The target is a KaiB domain-containing protein from the Patescibacteria group, possibly just one domain of it.

Target sequence: METPAILTQVILFISKNSIYTEITLREFKTVILELEKSQPFKAEIIDINERPDLAEKYKIEATPTLIIGNKRFIGEPKAEDILRIVQSDTLSLPT

Starting nanobody, numbered sequentially rather than by an antibody scheme: QVQLVESGGGLVQAGDSLRLSCAASGRTISDYDMGWFRQALGKEREFVAVIRWVDDSTYYTDSVKGRFTISRDNAKNTVYLQMNSLKPEDTAVYYCARNQYLTSRGYYNEANYDYWGQGTQVTVSS

Predicted starting complex, target first:
Amino acid sequence: METPAILTQVILFISKNSIYTEITLREFKTVILELEKSQPFKAEIIDINERPDLAEKYKIEATPTLIIGNKRFIGEPKAEDILRIVQSDTLSLPT
Amino acid sequence: QVQLVESGGGLVQAGDSLRLSCAASGRTISDYDMGWFRQALGKEREFVAVIRWVDDSTYYTDSVKGRFTISRDNAKNTVYLQMNSLKPEDTAVYYCARNQYLTSRGYYNEANYDYWGQGTQVTVSS
Repeated sequence: METPAILTQVILFISKNSIYTEITLREFKTVILELEKSQPFKAEIIDINERPDLAEKYKIEATPTLIIGNKRFIGEPKAEDILRIVQSDTLSLPT
Repeated sequence: QVQLVESGGGLVQAGDSLRLSCAASGRTISDYDMGWFRQALGKEREFVAVIRWVDDSTYYTDSVKGRFTISRDNAKNTVYLQMNSLKPEDTAVYYCARNQYLTSRGYYNEANYDYWGQGTQVTVSS
């Protein structure tokens, strides 16, 4: 049995009634596909209307909000921008 | 809050085909990776197949590649396992399960699955 590693937590908070939800999910899938190439993680999609307790716990003030580890992205995600920030921080390359 | 019920198992002969179904009730399964596991008598439960939410890609354990096909019908909230060219070594109880993570390299790890069906027996004779 392997010792559990710390899994990067990925949480997308949405409101499923938003007209932007389909676009948000498309960008989210792109982020997920690229992140899994670099490390293991767990991901969840949380509808704030179904889980207001979690929205309060994570202090979600707007949707969409994407949490990746210790980073928070508020507003409609652009996968390209999110990945640039997240991957530059997780790479320990001298470049 | 999700209930998974497998069906379609039975007794067949080597070379036969069988299609398993996993019907979900309660919440939708369309936003989750869904997997099939199996447990032969006296053995540990092992990964068989997964279909991934993020891109519908599928992965299989080596012993079933080319013979088994996992698929899903999100409108029916159902996952399938088409099993062709069955062998006596495929005899097991087959379980479907929902991965509690939307994506991860750990889709073969049963510890990542939070809901399990009760299982359906598949027996492949001589």

Every structure and every effect on binding here is a computational prediction, not a measurement.

## Round 1: Y108G

Y108G, in CDR3, is predicted to strengthen binding and becomes the reference, the design on which further mutations are made. Neither tyrosine nor glycine has a lasting target contact here, but the binder's Trp53 and Leu102 both gain packing against target Ile32. Removing the ring may let the loop settle differently.

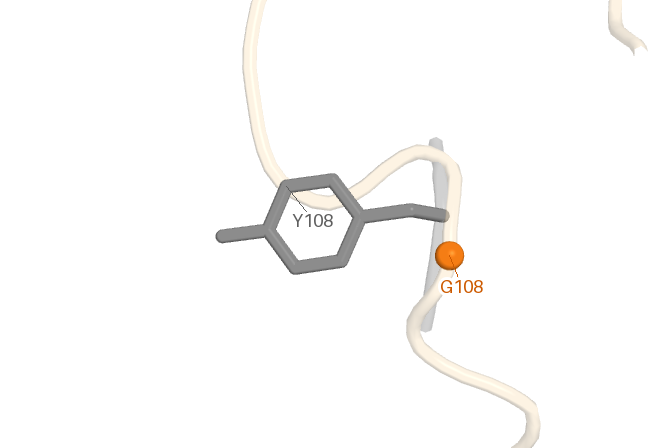
Y108G, with the old binder laid onto the new pose, the old side chain gray and the new orange; target residues, blue in close-ups, are too distant to be drawn. Here and below, any dashes link polar atoms that lie close in one sampled model; the discussion ignores those that don't recur across predictions.

## Round 2: N99R/R105K

The CDR3 pair N99R/R105K leaves predicted binding about the same and is not kept. Position 99 engages nothing on the target either way, and Lys105 gives up the packing of Arg105 against target Pro40. The new contacts with target Ile32 also vanish, which suggests they are not essential.

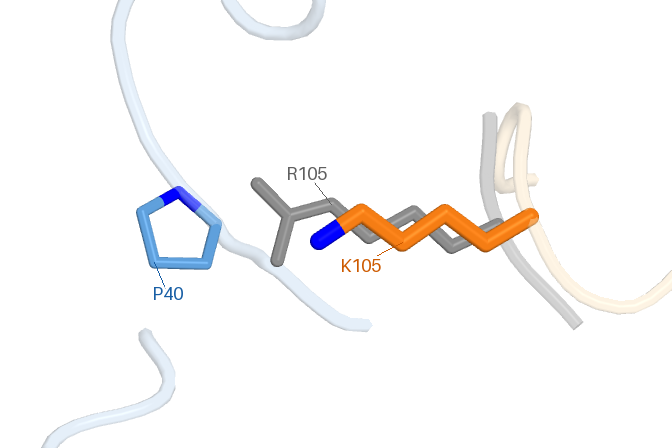
R105K beside target Pro40.

## Round 3: R52Q/R105K

R52Q/R105K is predicted to weaken binding greatly and is discarded. In the reference, Arg52 of CDR2 forms a salt bridge with Glu36 on a target helix, which neutral glutamine cannot do. That loss is a plausible cause, but R52Q is not tested alone, and the mutant cannot be placed reliably on the target.

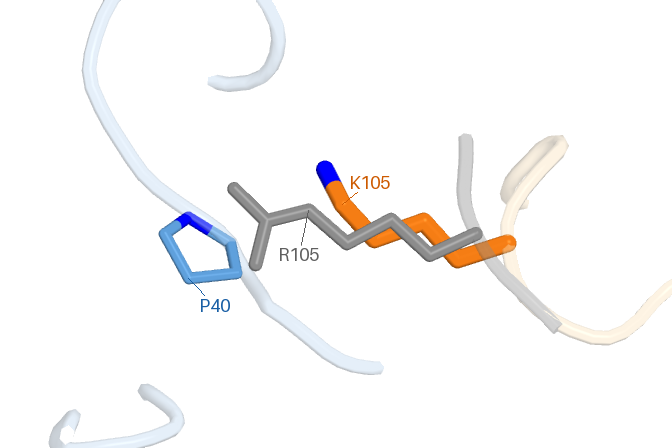
R105K with target Pro40.

## Round 4: D31Q/T103E

D31Q/T103E comes out level in the prediction, so the reference stands. In CDR1, Gln31 trades the aspartate's salt bridge with target Lys16 for packing against target Leu25. In CDR3, Thr103 only grazes target Phe41, whereas the longer Glu103 rests against target Lys42. Binder Trp53 loses target Ile32, and the gains and losses may simply cancel.

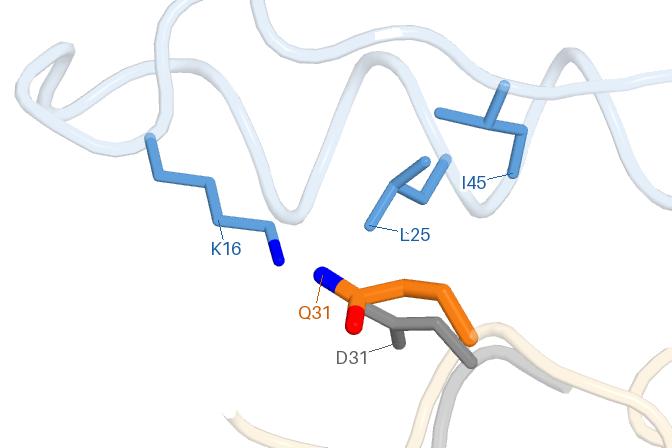
D31Q with target Lys16, Leu25 and Ile45.

## Round 5: Y101I/S104I

With Y101I/S104I in CDR3, the nanobody is predicted to bind far more weakly, and the pair is dropped. Position 101 still lies against Lys42 and Glu44 on a target strand, and position 104 against target Glu36, so the contacts do not explain the result. Stiff, branched isoleucines may fit less well than a flat ring and a small serine.

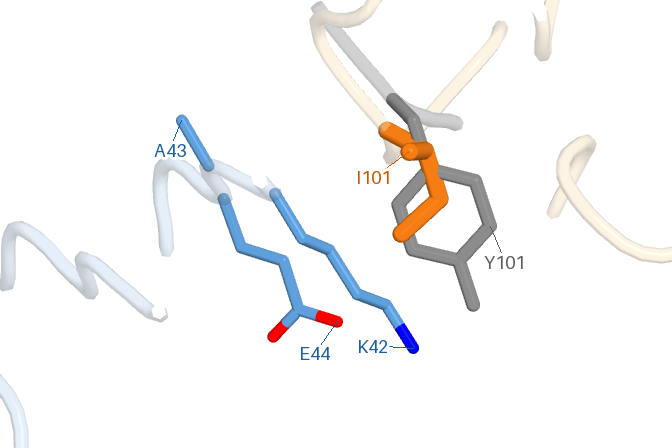
Y101I with target Lys42, Ala43 and Glu44.

## Round 6: S30D/D31T

S30D/D31T, in CDR1, comes out ahead in the prediction and joins Y108G in the reference. Ser30 has no stable partner, but Asp30 takes over the salt bridge to target Lys16 from position 31. Thr31 now brushes target Lys16, Leu25 and Ile45, while binder Thr28 gains a hydrogen bond to that lysine. Shifting the charge by one residue may arrange the loop better around it, even though binder Trp53 loses target Ile32.

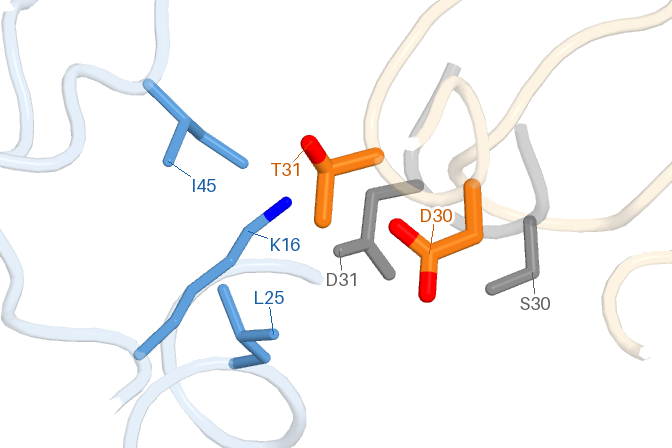
S30D and D31T with target Lys16, Leu25 and Ile45.

## Round 7: Y101I/S104G

Y101I/S104G is expected to hurt and is set aside. Ile101 again keeps the tyrosine's partners, target Lys42 and Glu44. Gly104, lacking a side chain, hardly reaches target Glu36, and binder Trp53 regains target Ile32. Y101I is shared with round 5, hinting that the ring matters, but Ser104 is replaced both times too.

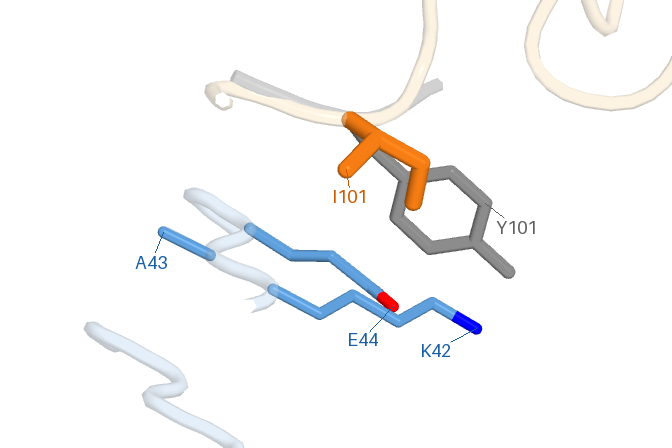
Y101I beside target Lys42, Ala43 and Glu44.

## Round 8: T31S/W53Q

T31S/W53Q is predicted to be very harmful and is rejected. In the reference, Thr31 makes only light contacts, while Trp53 of CDR2 spans target Leu25, Phe28, Lys29 and Ile45. A smaller, polar glutamine probably cannot cover this largely hydrophobic patch between helix and strand. However, the mutant yields no trustworthy complex to inspect, and the two mutations are not separated.

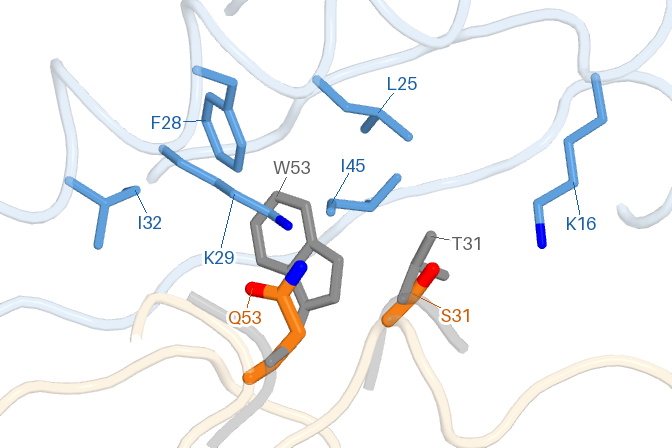
W53Q and T31S with target Lys16, Leu25, Phe28, Lys29, Ile32 and Ile45.

## Round 9: T31L/V54I

T31L/V54I falls far behind in the prediction and is not kept. In CDR2, Ile54 retains the valine's packing against target Lys29, Ile32 and Leu33, while Leu31 skims target Leu25 and Ile45. Nearby, binder Thr28 loses its hydrogen bond to target Lys16, and binder Trp53 loses target Leu25 and Phe28. The added bulk may displace well-seated neighbors.

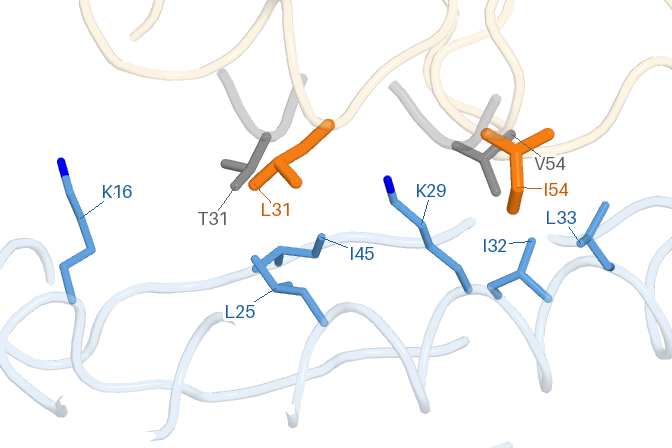
V54I and T31L with target Lys16, Leu25, Lys29, Ile32, Leu33 and Ile45.

## Round 10: R27E/T31E

R27E/T31E, in CDR1, is predicted to be harmless but no help, leaving the reference unchanged. Reversing the charge at position 27 removes its packing and salt bridge with target Glu50, and Glu31 only brushes target Lys16 and Leu25. Shifts in CDR3 may compensate: Leu102 replaces Tyr101 against target Glu44, Thr103 meets target Phe41, and Ser104 gains a backbone hydrogen bond to target Glu36.

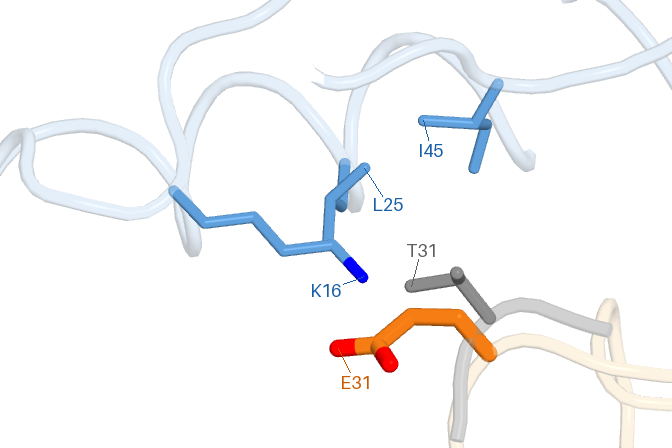
T31E with target Lys16, Leu25 and Ile45.

## Round 11: Y32N

Y32N, also in CDR1, makes little difference to predicted binding and is not carried forward. Asparagine loses the tyrosine's glancing contact with target Ile45, while binder Thr31 settles against target Lys16 and Leu25. This peripheral ring seems to contribute little.

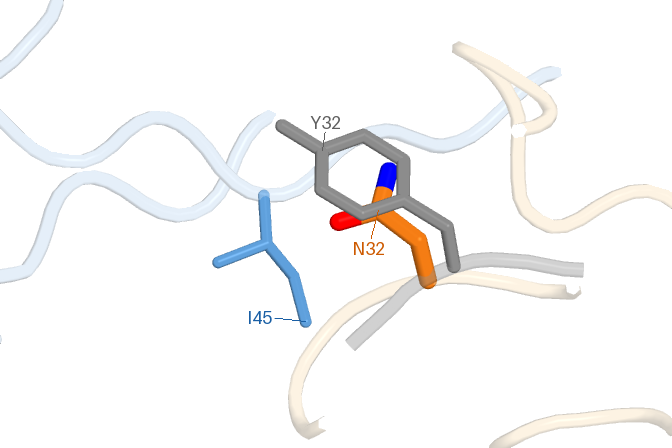
Y32N with target Ile45.

## Round 12: D30Y/Y101E

D30Y/Y101E is predicted to weaken binding sharply and is discarded. Tyr30 leans on target Leu25 but gives up the salt bridge to target Lys16. Glu101 keeps target Lys42 and loses target Glu44, whose like charge may repel it. Binder Thr103 gains target Phe41, evidently without making up the difference. Either mutation could be responsible.

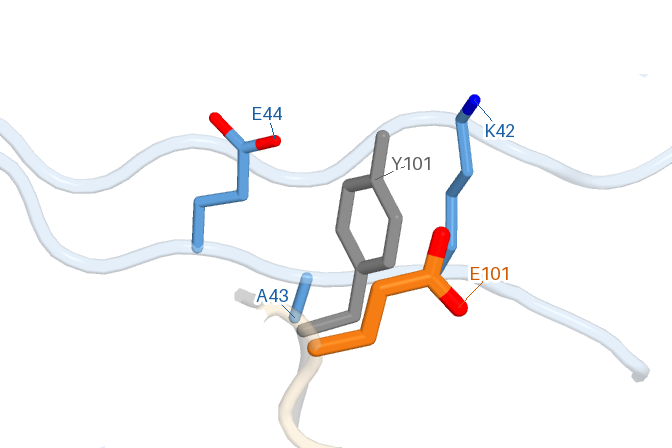
Y101E with target Lys42, Ala43 and Glu44.

## Round 13: D55E

D55E, in CDR2, comes out behind in the prediction, so aspartate stays. Asp55 just reaches target Leu33. The longer glutamate also grazes target Lys29, and binder Val54 loses its packing against that lysine. Even with the charge preserved, one extra methylene may disturb a neighbor.

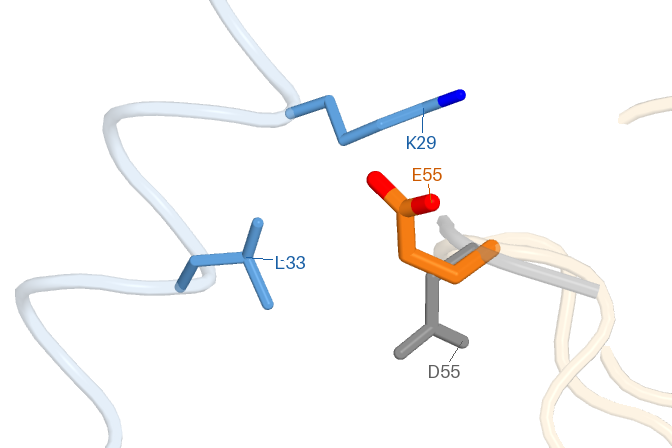
D55E with target Lys29 and Leu33.

## Round 14: N99R/R105K

On the current reference, N99R/R105K is predicted to strengthen binding, and both mutations are kept. The contacts do not explain why: neither new residue steadily engages the target, Arg105's faint touch on target Pro40 disappears, and binder Arg27 loses its salt bridge to target Glu50. The same pair is neutral in round 2, before S30D/D31T, so its effect may depend on the background.

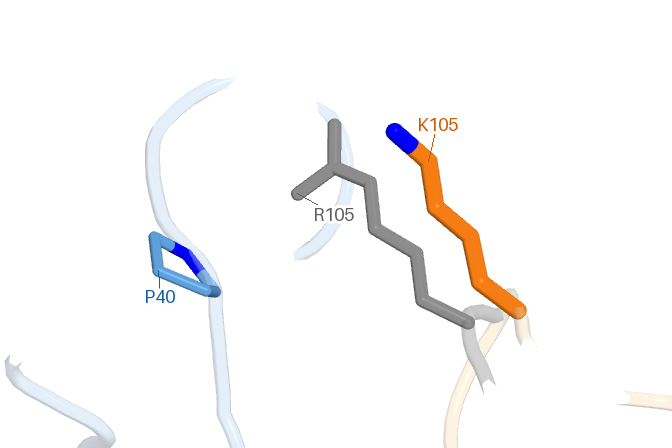
R105K and target Pro40.

## Round 15: D33N/N109S

D33N/N109S, spanning CDR1 and CDR3, is expected to hurt and is dropped. Neither position has a lasting target contact before or after, so the interface offers no direct explanation. One or both original residues may support the shape of the loops.

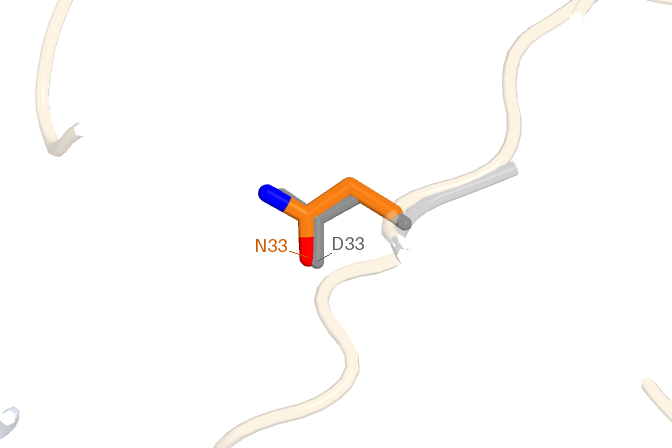
D33N, with no target residue near enough to be drawn.

## Round 16: Y101P

Y101P is predicted to bind much more weakly, so tyrosine stays. Pro101 keeps target Lys42 but loses target Glu44, and binder Ser104 leaves target Glu36. Binder Arg27 regains its salt bridge and Thr103 meets target Phe41, without rescuing the result. Besides removing the aromatic ring, proline may strain the backbone beside binder Leu102, which pairs with the target strand.

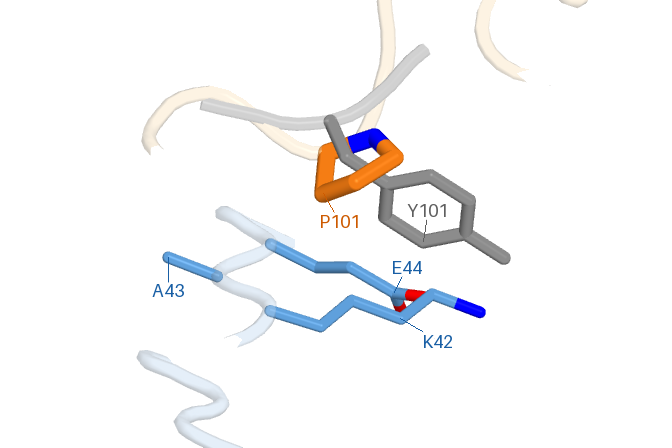
Y101P with target Lys42, Ala43 and Glu44.

## The resulting design

The best design is the reference from round 14, carrying S30D/D31T/N99R/R105K/Y108G. It is predicted to bind far more tightly than the starting nanobody, and its interface is modelled with confidence.

Final sequence: QVQLVESGGGLVQAGDSLRLSCAASGRTIDTYDMGWFRQALGKEREFVAVIRWVDDSTYYTDSVKGRFTISRDNAKNTVYLQMNSLKPEDTAVYYCARRQYLTSKGYGNEANYDYWGQGTQVTVSS

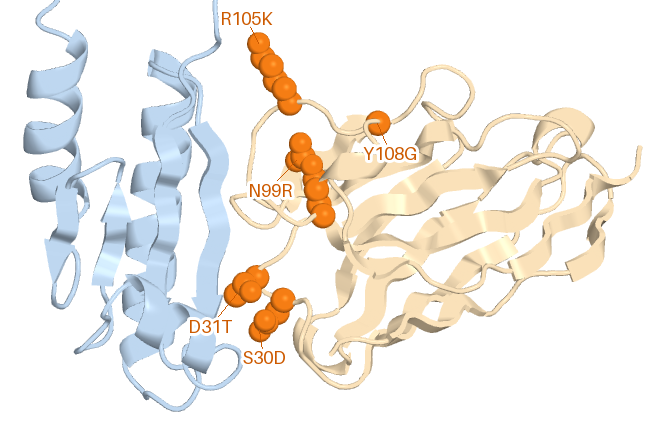
The final complex, with the target pale blue, the binder pale orange and side chains that differ from the start as orange spheres.

## What the predictions favor

In CDR2, the predictions favor a large aromatic at position 53, covering target Leu25, Phe28, Lys29 and Ile45. Beside it they favor a compact valine at 54 against the target helix, arginine at 52 opposite target Glu36, and aspartate over glutamate at 55.

In CDR3, they favor tyrosine at 101 across target Lys42 and Glu44, and a small serine at 104 against target Glu36. Binder Leu102, never mutated, supplies hydrophobic packing and a backbone hydrogen bond to target Ala43. Away from the contact surface, Gly108 is preferred, as is Arg99 with Lys105 in the final background.

In CDR1, they favor an acid at 30 together with threonine at 31, with Asp30 and Thr28 both engaging target Lys16. Binder Arg27 and Tyr32 appear more replaceable.

The predictions argue against proline at 101. They also disfavor isoleucine or glutamate there, glutamine at 52 or 53, and extra bulk at 31 and 54 together, although these warnings come from paired mutations whose individual effects remain uncertain.